Engineer: The target is a bacterial LSM domain protein: MSKQLWNYLRSRVQVVTSDGKVIKGFVTDFIDEMDNDEQDEITILIDNPSPDEPTEISLFESEIISIKAIS

The starting nanobody, numbered sequentially along its chain, is: EVQLVESGGGLVQPGGSLRLSCAASGFTVSDTDIGWFRQAPGQEREFVALIFPGDGSTDYSDSAKGRFTISRDNAKNTVYLQMNSLKPEDTGVYFCAASDPDDPDVSYYTYSYWGQGTQVTVSS

The predicted pose of the binder on its target:
């Protein structure tokens, strides 16, 4: 298991998505694949979102290239 | 004025190698995220590789891992993409892109500046 997204719950992270976007934020929620019948999924409250950008985003494990905890 | 100019594309046989260059002006390449993207005709633009400011850590798409290397030469203000073991599915126009170098917030969904692209064709 390369990512184990549950480890990042309530952590500040930097994520690179499968389409190359870089997201910095705070992981507010984790949903196990059994609970959503899809994949493990996290919700991130985005740092300093622009007016035309969502304030939070949900990502499936397959949409994440890399994730790391940051201070 | 911020500009990005790609070069180094061409026609290559499967298994071959190419090195793409992205020459930057109007900003310092080590100050912002620089990424490579590619687009085949009729397809959406696809992420390839990313180099971060500062320590120069990198990330790659699954299709690029193990074959492509992004690097940066600060003296030439240039970012490179070394492409090895090329396959026909790597064919497309390759673009470099930069986030806004005057904005330290890197949580945007889009890159602010794009080059015009360089064509890579992998054909037997």
């Amino acid at each position: 298991m390369s990512k184990q997204l549950w480890n990042y719950l309530r952590s500040r992270v930097q994520v690179v998505t499968s389409d190359g976007k870089v997201i910095k934020g705070f992981v507010t929620d984790f949903i196990d694949e059994m609970d959503n019948d899809e994949q493990d999924e996290i919700t991130i409250l985005i740092d300093n979102p622009s007016p035309d950008e969502p304030t939070e985003i949900s990502l499936f494990e397959s949409e994440i290239i890399s994730i790391k905890a940051i201070s | 004025e911020v500009q990005l100019v790609e070069s180094g594309g061409g026609l290559v046989q499967p298994g071959g190698s190419l090195r793409l260059s992205c020459a930057a002006s109007g900003f310092t390449v080590s100050d912002t995220d620089i990424g490579w993207f590619r687009q085949a005709p009729g397809q959406e633009r696809e992420f390839v590789a990313l180099i971060f400011p500062g320590d120069g850590s990198t990330d790659y798409s699954d299709s690029a891992k193990g074959r492509f290397t992004i690097s940066r030469d600060n003296a030439k203000n240039t970012v490179y993409l070394q492409m090895n073991s090329l396959k026909p599915e790597d064919t497309g126009v390759y673009f470099c892109a930069a986030s806004d170098p005057d904005d330290p917030d890197v949580s945007y969904y889009t890159y602010s500046y794009w080059g015009q692209g360089t064509q890579v064709t992998v054909s037997s």

Analyst: Every structure and outcome here reflects a computed view of the interface, not a lab measurement.

Engineer: True or false: with D105N in CDR3, the binder no longer binds as well as the starting design.

Analyst: False; it is predicted to bind about as well. The aspartate only grazes target N48, and the asparagine has no lasting contact, so this charge seems to matter little. The starting design remains the template, the best so far, on which the next variant is built.

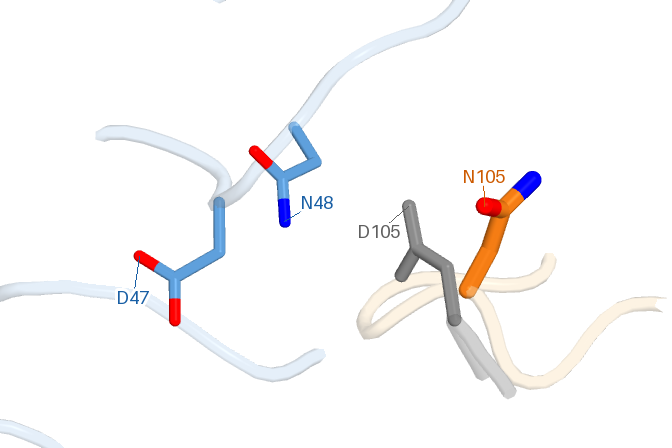
D105N beside target D47 and N48, with the old side chain gray, the new one orange and target residues blue. Each close-up shows one of several predicted models, with close polar atoms joined by dashes; some don't hold up in repeat predictions, and the text doesn't count them.

Engineer: If the S107G variant were made, would it lose grip on the target?

Analyst: No, its modelled grip stays about the same. This CDR3 serine hydrogen-bonds to the backbone of target D47, while glycine bonds backbone to backbone with target K24 and D47. Nearby, binder D105, Y108 and Y109 gain contacts with target N48, K21 and K24, respectively. These may make up for the missing hydroxyl. The template keeps serine.

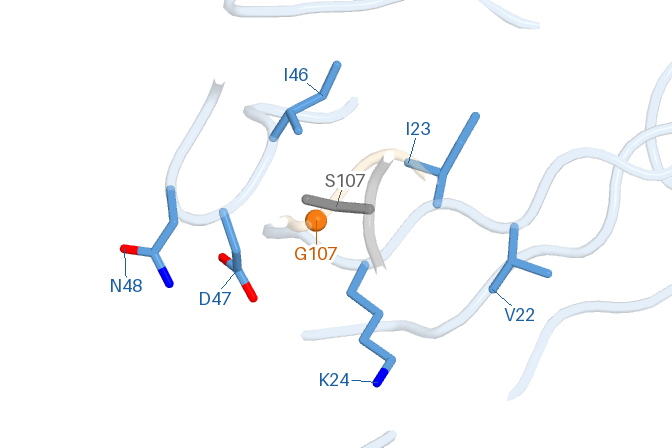
S107G with target K24, D47 and N48.

Engineer: How does L50V in CDR2 look for binding?

Analyst: Poor; predicted binding deteriorates. Leucine rests against target V16, and the shorter valine may not reach that hydrophobic partner. This is only an inference, because the variant cannot be placed reliably on the target. Leucine stays.

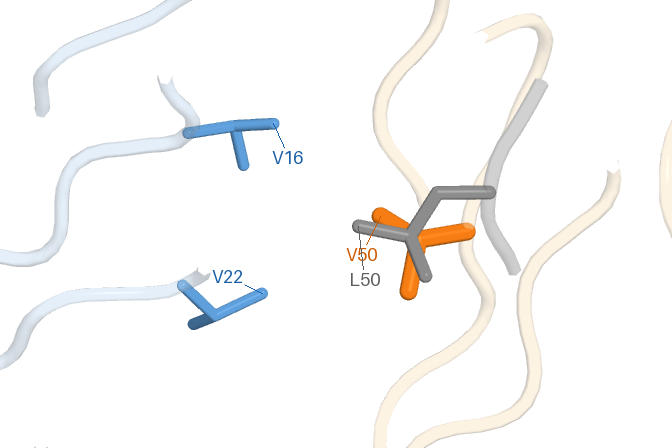
L50V with target V16 and V22.

Engineer: True or false: with Y109V in CDR3, the binder no longer binds as well as the template.

Analyst: False; it is predicted to bind far better. Tyrosine only brushes target K21 and E53. Valine lies against target V22 and forms a backbone-to-backbone hydrogen bond with it, while binder T110 settles onto target K21. Beta-branched residues favor an extended backbone, which probably helps the loop pair with this target strand. The gain comes despite binder D103 approaching the similarly charged target E53. This variant becomes the template.

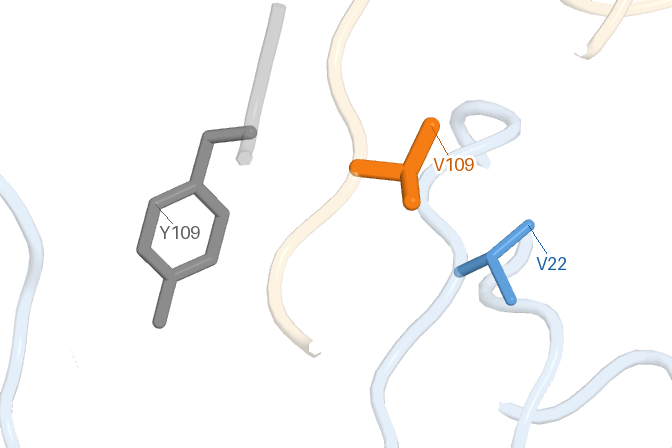
Y109V at target V22, with the old binder laid onto the new pose.

Engineer: Would an S107D variant lose grip?

Analyst: Yes, its grip is expected to loosen. In this template, serine sits against target K24 and D47 and hydrogen-bonds to their backbones. Aspartate keeps the K24 bond and reaches target N48, but puts a negative charge beside D47. Among other shifts, binder D59 leaves target I65. Repulsion or added bulk may outweigh the new contacts, and the mutation is dropped.

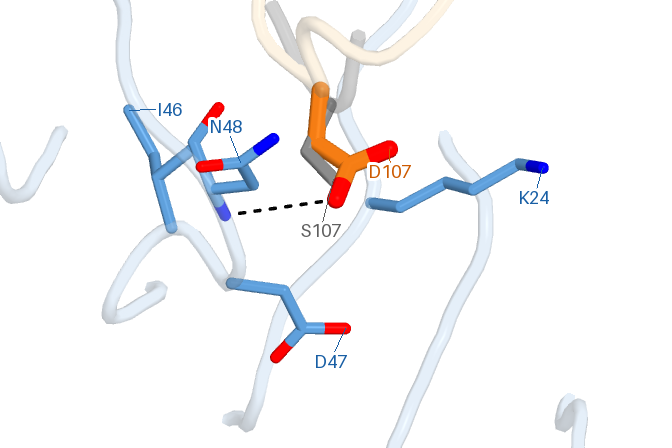
S107D with target K24, D47 and N48.

Engineer: How does V106S in CDR3 look?

Analyst: Promising: computed binding improves. Valine has no stable partner on the target, and serine only skims target E53, so the contacts don't explain the gain. A small polar residue may simply suit this loop position better. V106S joins Y109V in the template.

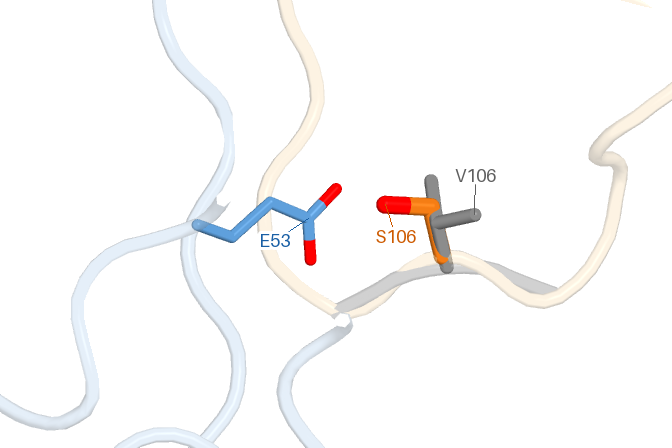
V106S near target E53.

Engineer: True or false: with T32V in CDR1, the binder no longer holds the target as well.

Analyst: False; predicted binding is essentially unchanged. Neither threonine nor the similarly shaped valine keeps in touch with the target, which is probably why the hydroxyl makes little difference. Threonine stays.

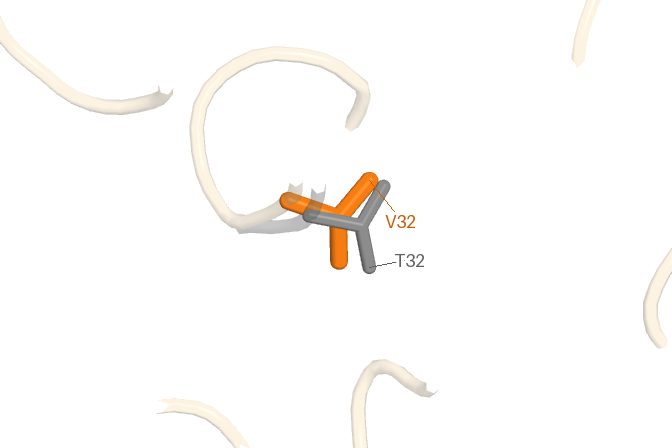
T32V, with no target residue close enough to be drawn.

Engineer: If the Y108I variant were made, would its grip suffer?

Analyst: Yes, its modelled grip loosens. This CDR3 tyrosine spreads across target K21, I23, I46, E53 and P54. Isoleucine retains I46, E53 and P54 but gives up K21 and I23, and binder S107 stops packing against target K24. Hydrophobicity alone seems insufficient without the ring's reach. The template keeps tyrosine.

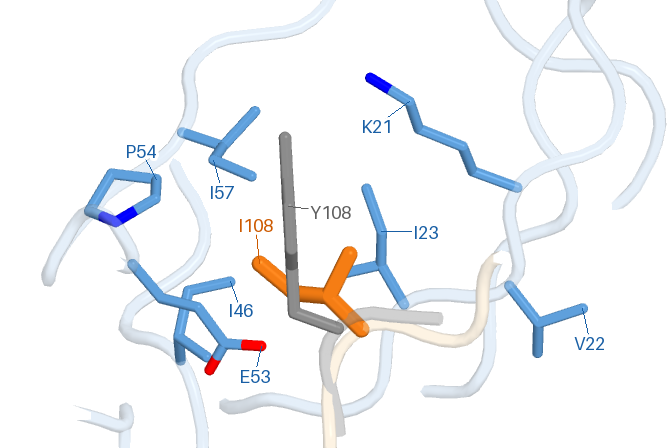
Y108I among target K21, I23, I46, E53 and P54.

Engineer: How does Y111L in CDR3 look for binding?

Analyst: Very poor; predicted binding deteriorates sharply. Tyrosine lies over target G20 and hydrogen-bonds to its backbone. Leucine still touches G20 and bonds through its own backbone, but the binder shifts. Its framework residue F47 leaves target D19 and G20, its L50 leaves target V16, and its D105 nears the like charge of target E53. New bonds to target K68 and S50 evidently don't compensate. Tyrosine may set the binder's orientation, and it stays.

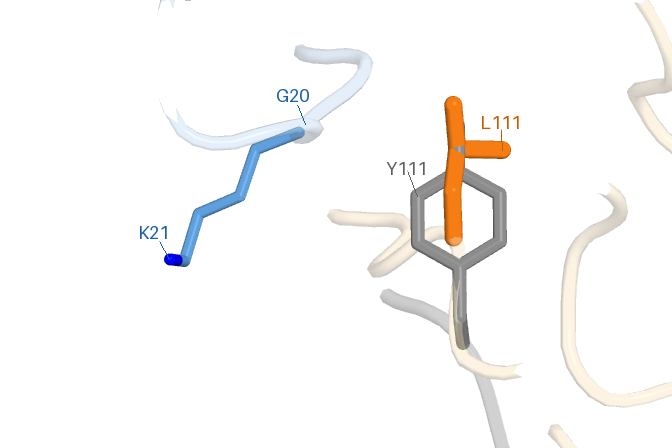
Y111L with target G20 and K21.

Engineer: True or false: with S107K, the binder falls short of the template.

Analyst: True, it is predicted to bind less well. Lysine preserves serine's backbone bond with target K24 and its packing against target K24 and D47, and binder S106 gains a hydrogen bond to target E53. However, lysine brings a positive charge close to K24. With an acid and a base flanking this site, either charge probably meets repulsion. Serine is retained.

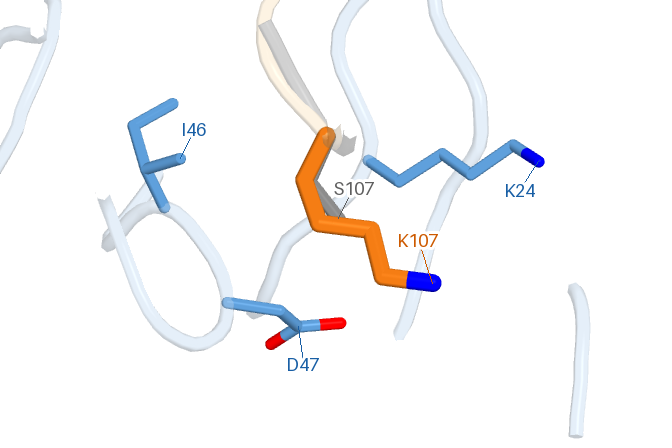
S107K with target K24, I46 and D47.

Engineer: Would F52N in CDR2 cost the binder its grip?

Analyst: Its computed grip loosens greatly. Phenylalanine covers target Q14, V16 and V22, all on strands. Asparagine instead hydrogen-bonds to target Q14 and K24, and the binder moves, pulling its F47 off target D19 and G20 and its L50 from target V16 to V22. Polar bonds appear to be a poor substitute for a ring over these valines. The template is unchanged.

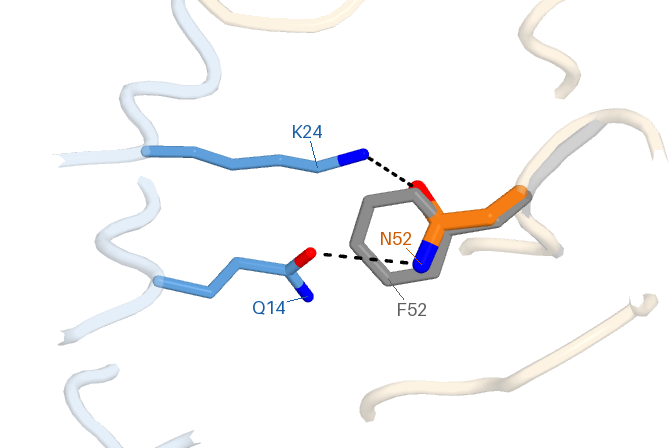
F52N with target Q14 and K24, the old binder laid onto the new pose.

Engineer: How does Y108D look?

Analyst: Very poor; binding is expected to fall steeply. Tyrosine's broad packing disappears, leaving a short acidic side chain near the acidic target E53. Binder T110 also loses target K21. Isoleucine at least covers part of the patch, so lost packing plus repulsion plausibly explains the larger drop here. Tyrosine stays.

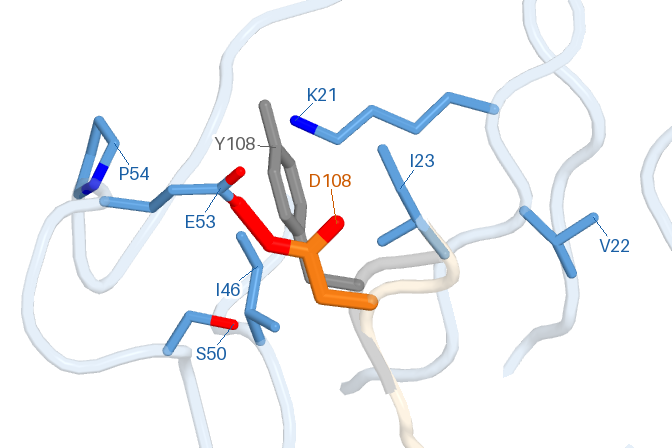
Y108D among target K21, I23, I46, E53 and P54.

Engineer: True or false: with S107W, the binder no longer binds as well as the template.

Analyst: True, it binds far less well in the prediction. Tryptophan keeps serine's contacts with target K24 and D47 and even reaches target R12, so the contacts don't account for the loss. Since glycine is tolerated while aspartate, lysine and tryptophan are not, I infer that the loop has little room here. The mutation is set aside.

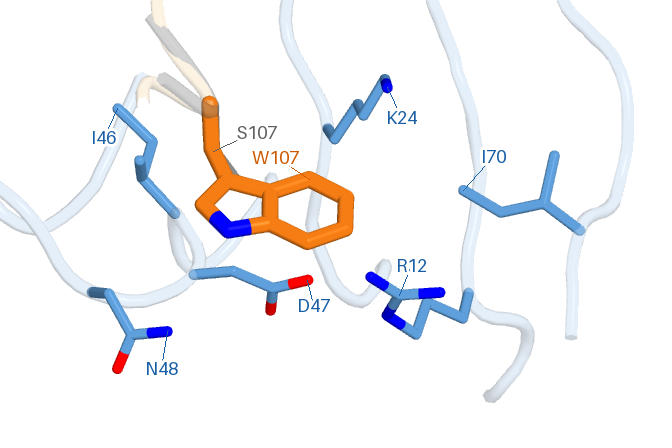
S107W with target R12, K24 and D47.

Engineer: If the V109W variant were made, would it lose grip?

Analyst: Yes, its predicted grip is much looser. Valine's packing and backbone bond with target V22 vanish, and tryptophan merely grazes target K21 and E53, as the starting tyrosine does. Binder T110 and Y111 also stop packing against target K21 and G20, respectively. Both large aromatics seem to keep the loop from lying along the strand. Valine stays.

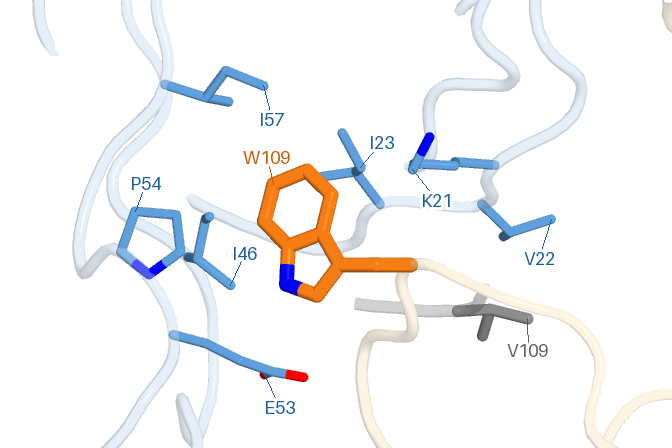
V109W with target K21, V22 and E53.

Engineer: How does D33H in CDR1 look for binding?

Analyst: Promising: modelled binding improves. Aspartate hardly reaches target V22, whereas histidine rests against it. A largely neutral ring is probably a better neighbor for that hydrophobic side chain than a carboxylate, which prefers water. D33H enters the template.

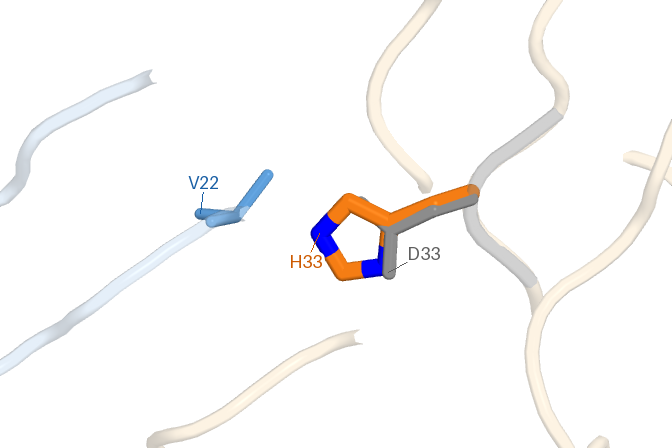
D33H beside target V22.

Engineer: True or false: with D59N in CDR2, the binder no longer matches the template.

Analyst: False; it is predicted to bind about as well. Aspartate touches target V16 and I65 and hydrogen-bonds to target S66, while asparagine keeps only the V16 contact. The lost interactions may contribute little, or a neutral side chain may be cheaper to bury. The template keeps aspartate.

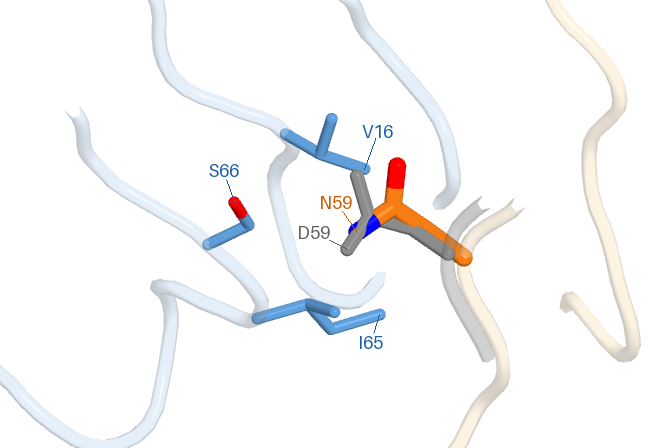
D59N with target V16, I65 and S66.

Engineer: Would an F52H variant lose grip on the target?

Analyst: No, its expected grip stays about the same. Histidine keeps phenylalanine's contact with target V22, though not those with target Q14 and V16. Set against asparagine, this suggests that a flat ring on V22 matters most, although binder H33 is now present and may also help. Phenylalanine stays.

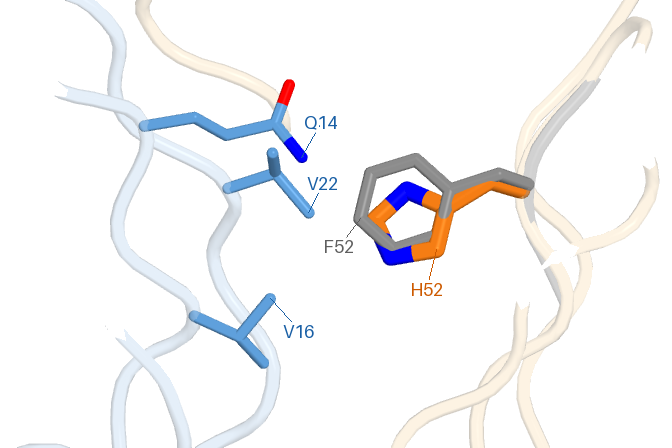
F52H with target Q14, V16 and V22.

Engineer: Which design ranks best overall?

Analyst: The variant carrying D33H, V106S and Y109V, which has a confidently modelled interface and is predicted to bind far better than the start: EVQLVESGGGLVQPGGSLRLSCAASGFTVSDTHIGWFRQAPGQEREFVALIFPGDGSTDYSDSAKGRFTISRDNAKNTVYLQMNSLKPEDTGVYFCAASDPDDPDSSYVTYSYWGQGTQVTVSS

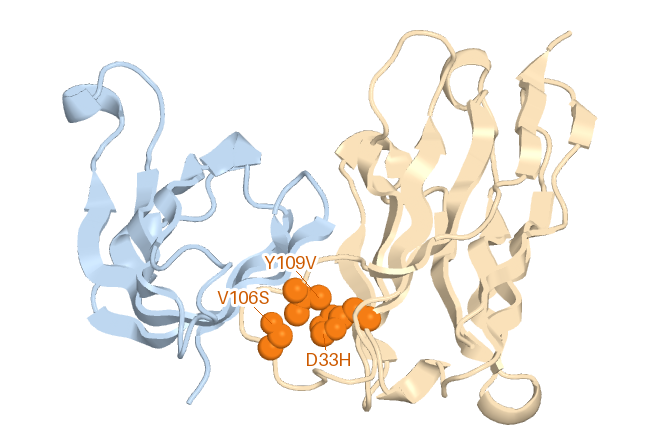
The final complex, with the target pale blue, the binder pale orange and side chains that differ from the start as orange spheres.

Engineer: What does this target want from a binder?

Analyst: The predictions favor a CDR3 that lies along the target strand from G20 to K24 and hydrogen-bonds to its backbone. On the binder, that means a small, uncharged residue at 107, a broad tyrosine at 108, a compact valine at 109 and a tyrosine at 111. Serine is preferred to valine at 106, for unclear reasons.

They also favor covering target V16 and V22, with leucine at binder position 50, a ring at 52 and histidine at 33, while framework F47 rests near target D19 and G20. Binder positions 32, 59 and 105 tolerate the conservative mutations tried.

They argue against charge or bulk at binder position 107, large aromatics at 109, a shorter side chain at 50, and giving up the rings at 52, 108 or 111, particularly for an acid at 108 beside target E53.